# Shaping a minibinder against trigger factor

The target is the FKBP-type PPIase domain of trigger factor from Azorhizobium caulinodans.

Target sequence: GDRITVDFVGSIDGVPFEGGAGEDVPVVIGSNSFIPGFEEQLIGLSAGEERTINVTFPTNYLSAQLAGKDASFAVKAKQVEAPGEL

Starting binder: SNSPADEARLRRLMKELIKAFKKLSPKQKKIVRSIFRVAKTLGVNAGIKSLREDPKLPKELKKRAIEYLRALQEEHNSEALEMIIAELERN

Backbone model:
Amino acid sequence: GDRITVDFVGSIDGVPFEGGAGEDVPVVIGSNSFIPGFEEQLIGLSAGEERTINVTFPTNYLSAQLAGKDASFAVKAKQVEAPGEL
Amino acid sequence: SNSPADEARLRRLMKELIKAFKKLSPKQKKIVRSIFRVAKTLGVNAGIKSLREDPKLPKELKKRAIEYLRALQEEHNSEALEMIIAELERN
Repeated sequence: GDRITVDFVGSIDGVPFEGGAGEDVPVVIGSNSFIPGFEEQLIGLSAGEERTINVTFPTNYLSAQLAGKDASFAVKAKQVEAPGEL
Repeated sequence: SNSPADEARLRRLMKELIKAFKKLSPKQKKIVRSIFRVAKTLGVNAGIKSLREDPKLPKELKKRAIEYLRALQEEHNSEALEMIIAELERN
């Protein structure tokens, strides 16, 4: 799948949570490397676009702070690379 | 589950990771801190992938970071995740 480089800010109940922001993070669609629902909601995003996505952390998530919580991520796509682009 | 042996393993792996981390440049340290925040927020596998793909980090550092992240995941140890993030920020 496409590789999308993003900035993001995660929030719970409208409040950004500690460690929940990242810059220049590559996301490969279909890699299954991210929390459930994260990659799928970025499909169709173009460079320069912003999108708010919603995920629910699994109840058994490694971070006890986040486990079971509903979070919103404000995501900004900075670069989109199709598979096989060299 | 977090047996005394599992916790001892994580402490040993943390010490090795911090030792490698201290040798990094300030820019490399910032990259590693960011990757561990990604591991917390977006998943350990996302953090491991970012480590593997980063062209600027030394191989020894990547090995130690991946070992620690895999051990966290296997042992399901949330305290160790918070501890390493705090330690990386302190160093």

All structures and outcomes here are computed predictions, with nothing measured in a lab.

## The binder's helix 2–3 turn and its surroundings

Does N45L do anything to binding? Yes, it is predicted to weaken it greatly compared with the reference, meaning the best design so far, here the starting binder. The binder's N45, in helix 3, rests against target S33. With leucine, no reliable bound arrangement emerges. A polar amide may suit this spot beside a serine better than a hydrocarbon does.

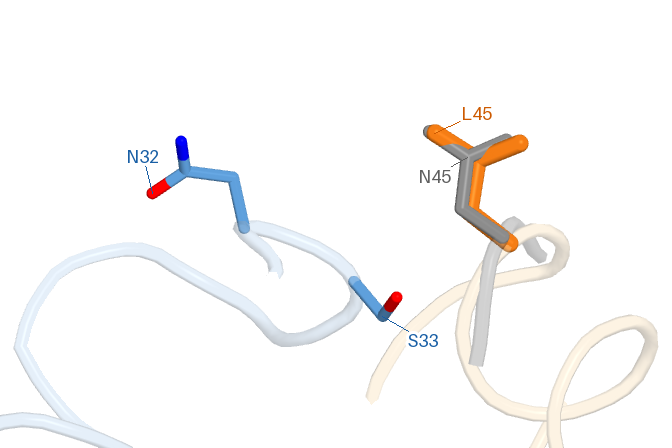
N45L beside target N32 and S33, with the old side chain in gray, the new one in orange and target residues in blue. Throughout, dashed lines are the polar contacts of just the one model drawn; the text goes by what most predictions agree on, which may be fewer bonds.

If L42Q were the only difference from the reference, would binding stay the same? No, predicted binding falls sharply. At the end of binder helix 2, L42 nestles among target F8, F34, I35, F38 and F73, and its backbone hydrogen-bonds to that of I35. The glutamine candidate cannot be placed with confidence, probably because burying an amide in this oily pocket is costly.

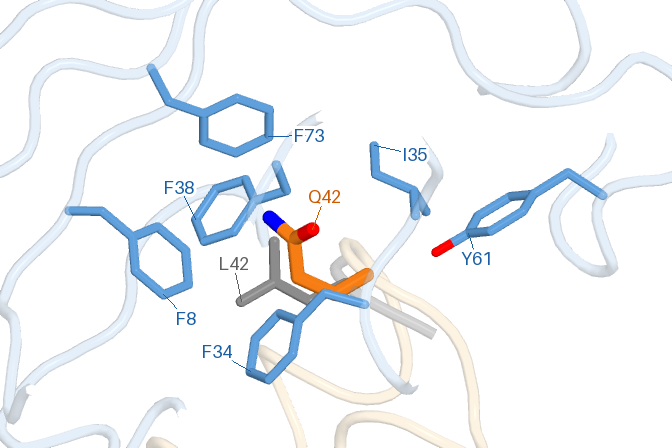
L42Q among target F8, F34, I35, F38, Y61 and F73.

Would you keep the K49Q candidate or drop it? Keep it: predicted binding improves greatly, and it becomes the reference. In binder helix 3, K49 only leans on target V28. Glutamine retains that contact, lies against target S33, and hydrogen-bonds to S31, S33 and the V28 backbone. An amide can both donate and accept hydrogen bonds, which seems to suit this polar patch. Binder S50 and E53 also gain contact with target P26, and binder S78 with target L62.

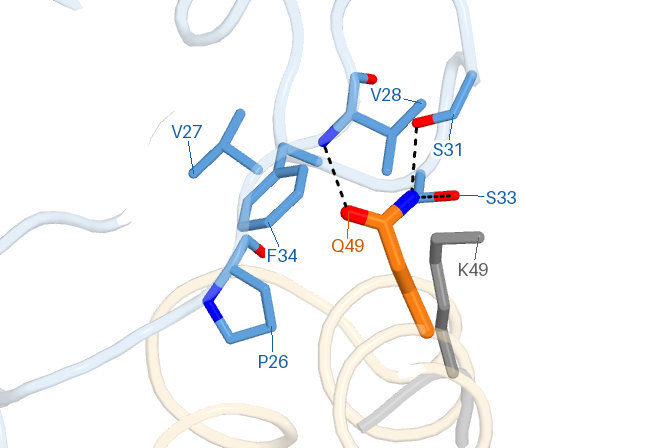
K49Q with target P26, V28, S31 and S33.

Does V44M have any effect on binding? Yes, it lowers the predicted affinity. Binder V44, at the start of helix 3, only grazes target L62, whereas methionine packs against it. The added contact does not explain the loss, but it shows that touching more of the target need not help.

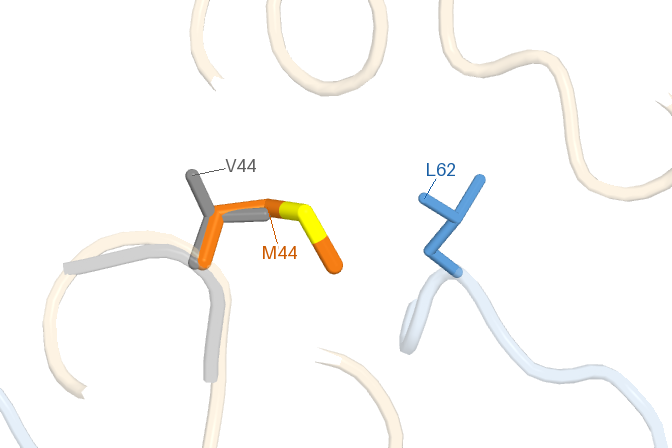
V44M beside target L62.

With L42A as the only change, would binding hold steady? No, it is expected to decrease. Alanine preserves the backbone hydrogen bond to target I35, but of the pocket's phenylalanines it reaches only F34, giving up F8, F38 and F73. A methyl group probably leaves too much of the pocket empty.

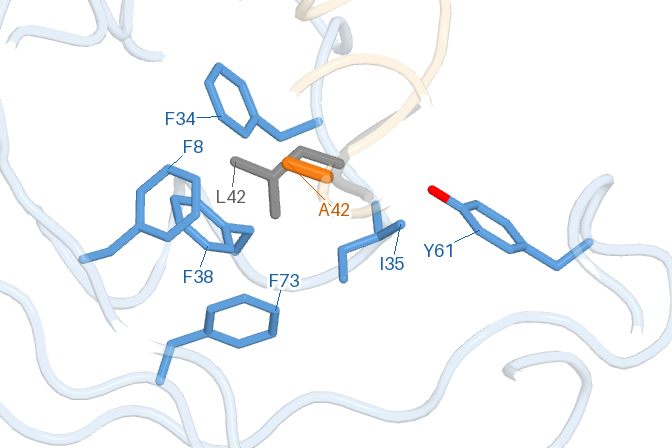
L42A among target F8, F34, I35, F38 and F73.

Is K59P worth keeping? It could go either way, since predicted binding hardly shifts, and the reference stays as it is. Neither lysine nor proline makes lasting contact with the target from this position in binder helix 4. Proline often disrupts helices, yet appears tolerated here.

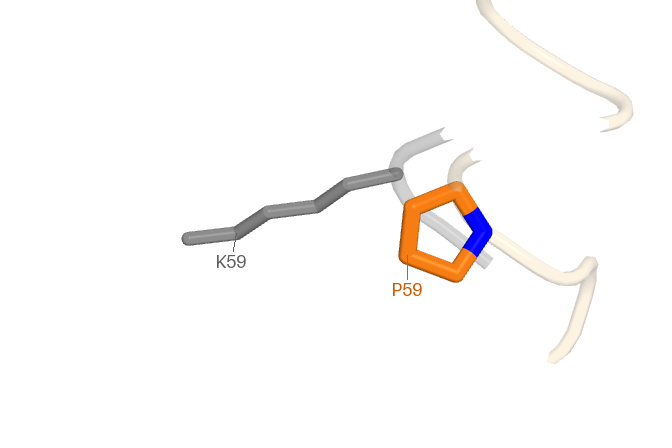
K59P, with no target residue near enough to be drawn.

Does L42G alter binding? Yes, modelled binding weakens. The backbone bond to target I35 survives, but glycine has no side chain to replace leucine's contacts with the aromatic rings. Glycine and alanine both cost less than glutamine, suggesting that this pocket tolerates a vacancy better than a polar occupant.

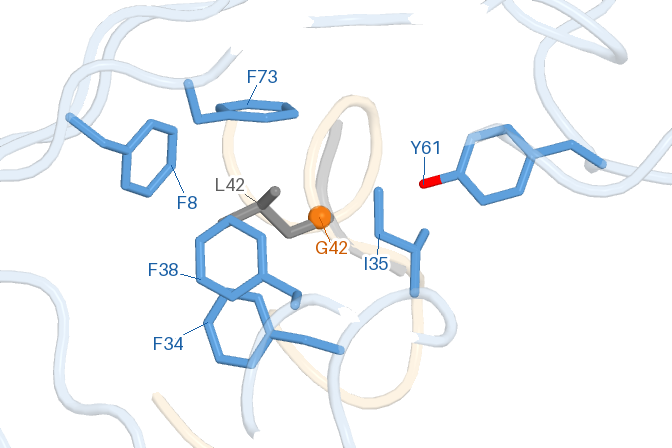
L42G among target F8, F34, I35, F38 and F73.

## Along the target's strands and the S33 loop

Would binding remain the same with S34A alone? Yes, it is predicted to stay about level, and the substitution is not carried forward. Neither serine nor alanine at this position in binder helix 2 holds a steady contact with the target, so the hydroxyl seems to contribute little.

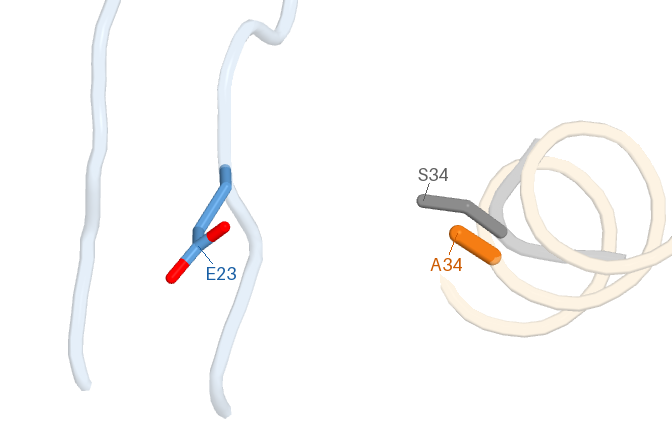
S34A near target E23.

Should A46I stay or go? It should go, as predicted binding suffers badly. Binder A46, in helix 3, sits against target F34 and shares a backbone-to-backbone hydrogen bond with target S33. Isoleucine yields no dependable model of the complex. Where two backbones come this close, there is probably no room for a branched side chain.

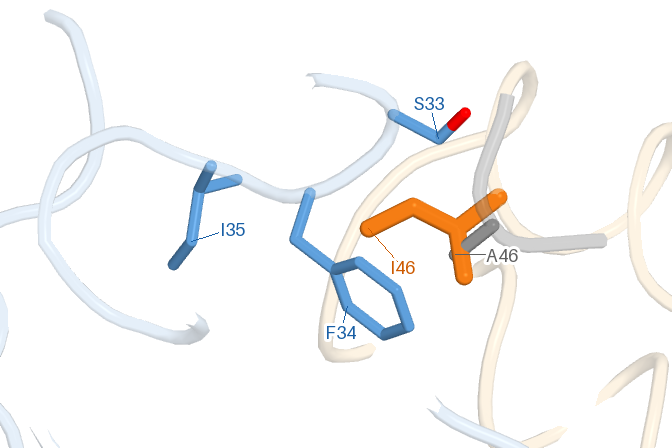
A46I beside target S33, F34 and I35.

Does Q49Y make a difference to binding? Yes, the computed loss is large. Tyrosine lies against target P26 and V28 but lacks glutamine's hydrogen bonds to S31, S33 and the V28 backbone. Binder S50 and E53 also lose contact with target P26. Like the original lysine, the ring offers only packing at a site that seems to reward hydrogen bonding.

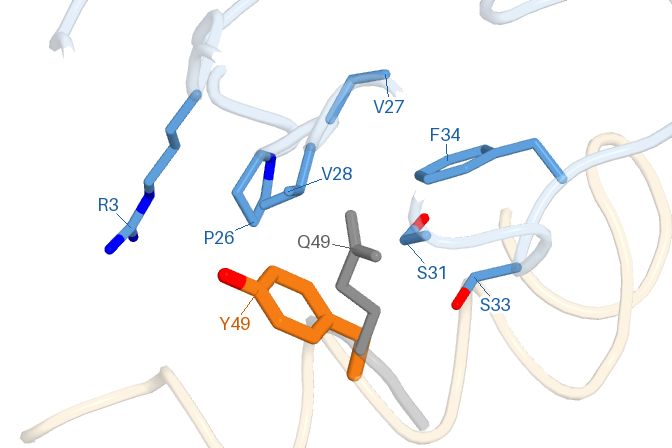
Q49Y with target P26, V28, S31 and S33.

If only S34Y separated a candidate from the reference, would the two bind equally well? No, the candidate is predicted to bind far more weakly. Binder S34 has no steady partner, yet with tyrosine the binder's placement becomes uncertain. Since alanine is tolerated, bulk is a plausible cause, with the ring perhaps crowding the nearby target strand.

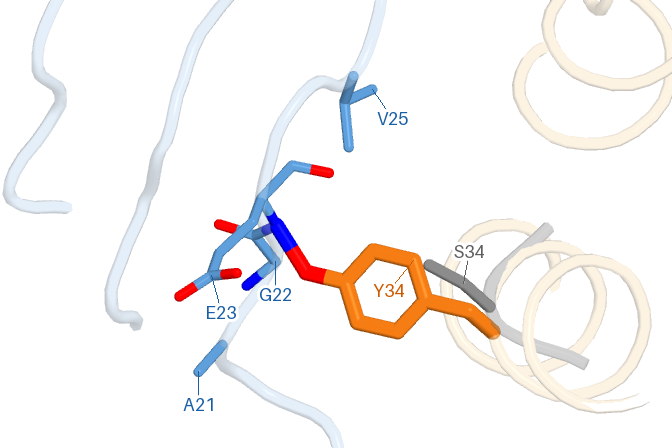
S34Y near target A21, G22, E23 and V25.

Would you keep E53A or drop it? Drop it, because predicted binding declines. In binder helix 3, E53 forms a salt bridge with target R3 and rests on P26 and V28. Alanine merely brushes P26. Losing both the charge pairing and the longer side chain's packing likely accounts for the decline.

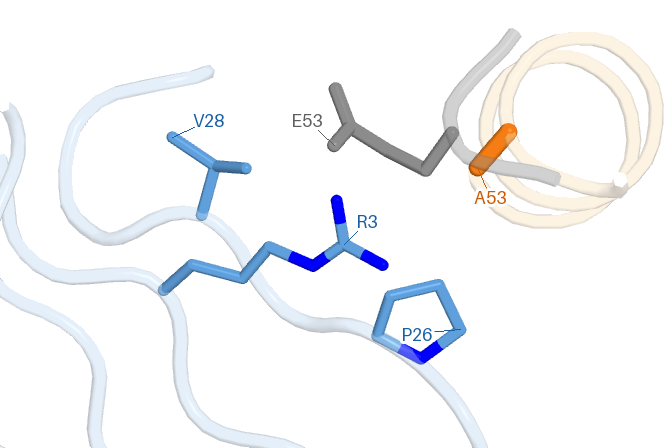
E53A with target R3, P26 and V28.

## Around the target's Y61 and L62

Does H76L affect binding at all? Yes, it is expected to weaken it. From a binder loop, H76 hydrogen-bonds to the backbone of target N60 and presses against L62. Leucine's side chain cannot form that bond and scarcely reaches L62. Histidine's flat, polar ring apparently does two jobs that leucine cannot match.

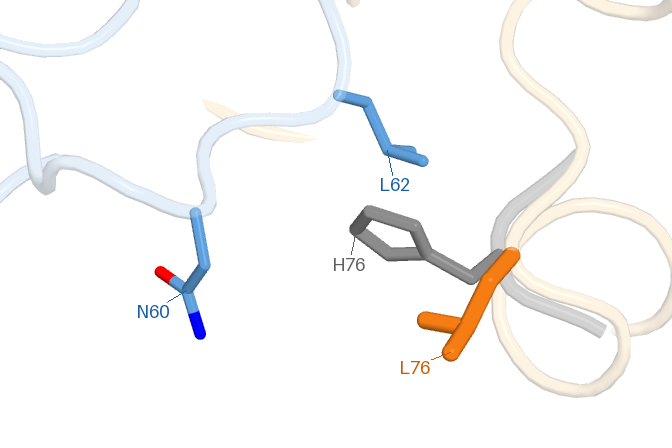
H76L beside target N60 and L62.

Would N77I on its own leave binding unchanged? No, predicted binding drops steeply. Asparagine and isoleucine alike only skim target L62, although binder L81 loses its contact with that residue. The contacts do not explain so large an effect. The binder's loop may need a backbone shape that asparagine adopts more easily.

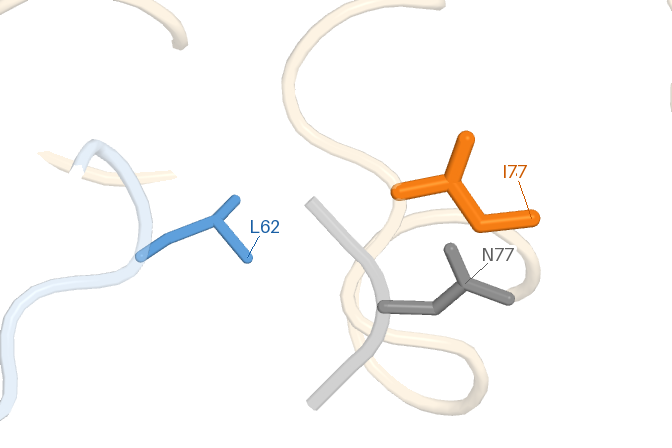
N77I near target L62.

Is A39S one to keep? No, modelled binding suffers. In binder helix 2, both alanine and serine make only glancing contact with target Y61, and binder L81 again parts from target L62. These contacts offer no clear explanation, though serine's weaker tendency to form helices could play a part.

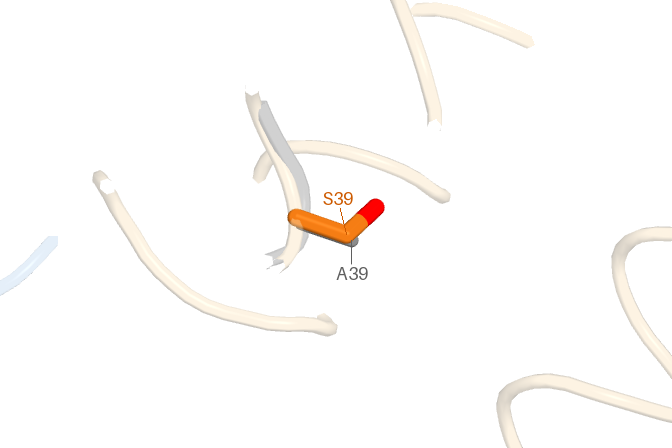
A39S, with no target residue close enough to be shown.

## Binder helix 2 and the target strand beside it

Does V38M change binding? Yes, it is predicted to weaken it severely. Binder V38 sits on target V25, and methionine keeps that contact while also reaching target F8. Meanwhile, binder T41 trades target F73 for G19 and L66, and binder S50 loses target P26. The longer side chain may nudge its neighbors out of a better fit.

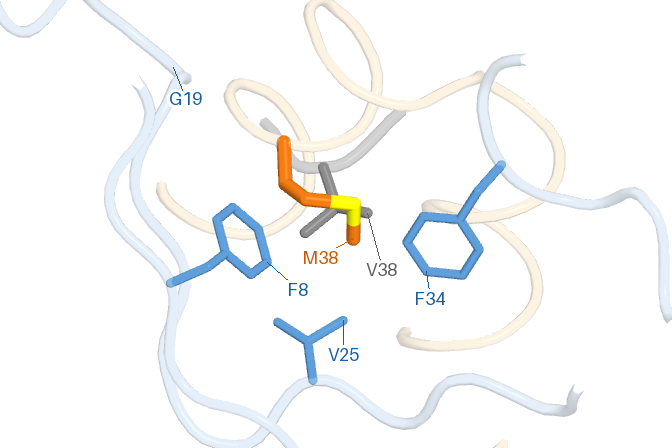
V38M with target F8, G19, V25 and F34.

If S34N were the sole difference from the reference, would binding stay the same? No, predicted binding rises greatly, and this candidate becomes the reference. Where serine has no steady contact, asparagine hydrogen-bonds to the backbone of target E23. It seems long enough to reach the strand without bringing tyrosine's bulk. Binder R37 and V38 gain contacts with target G19 and F8, respectively, and binder K40 gains a hydrogen bond to target Q65. Binder Q49 gives up its bonds to target V28 and S31, and now bonds to S33 and the P26 backbone.

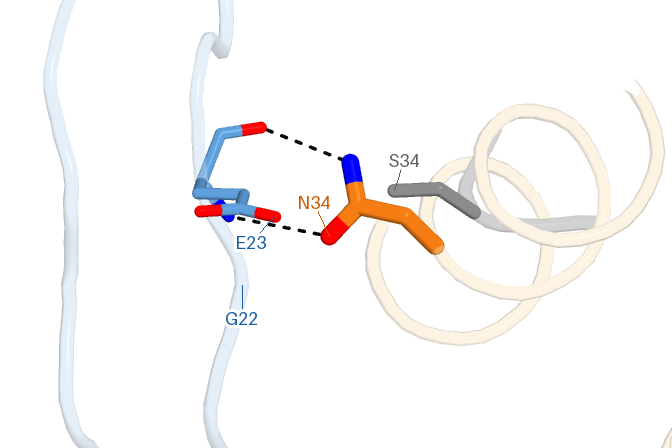
S34N beside target G22 and E23.

## The interface as a whole

The best design carries K49Q and S34N. Its interface is modelled with confidence, and it is predicted to bind far better than the starting binder.

Final binder: SNSPADEARLRRLMKELIKAFKKLSPKQKKIVRNIFRVAKTLGVNAGIQSLREDPKLPKELKKRAIEYLRALQEEHNSEALEMIIAELERN

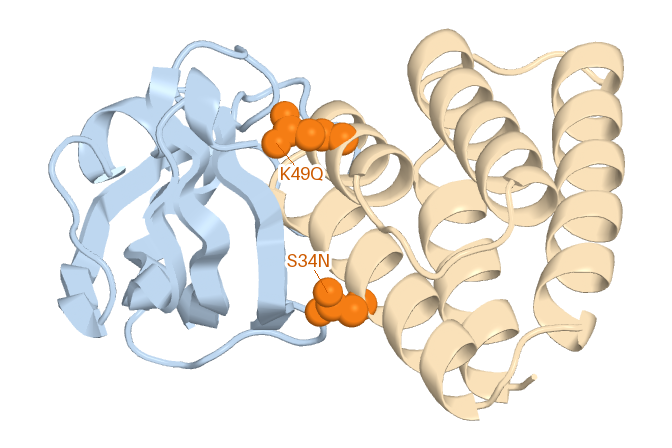
The final complex, with the target in pale blue, the binder in pale orange and the side chains from S34N and K49Q as orange spheres.

The predictions favor a hydrophobic anchor at binder position 42, where leucine fills the pocket of target F8, F34, F38 and F73, with binder T41 packing alongside. Backbone hydrogen bonds to target S33, I35 and Y61 surround this core. Nearby binder positions do better with compact nonpolar side chains: valine at 38 and 44, and alanine at 39 and 46.

Around the core, they favor polar side chains that reach specific partners. Binder N34 meets the backbone of target E23, binder Q49 bonds to target S33 and the P26 backbone, binder E53 pairs with target R3, and binder H76 engages target N60 and L62. The binder's N45 and N77 are also preferred to the hydrophobic replacements tried.

The predictions argue against shrinking the anchor or making it polar, against large side chains at binder positions 34, 38, 44 and 46, and against trading a hydrogen bond or salt bridge for packing alone.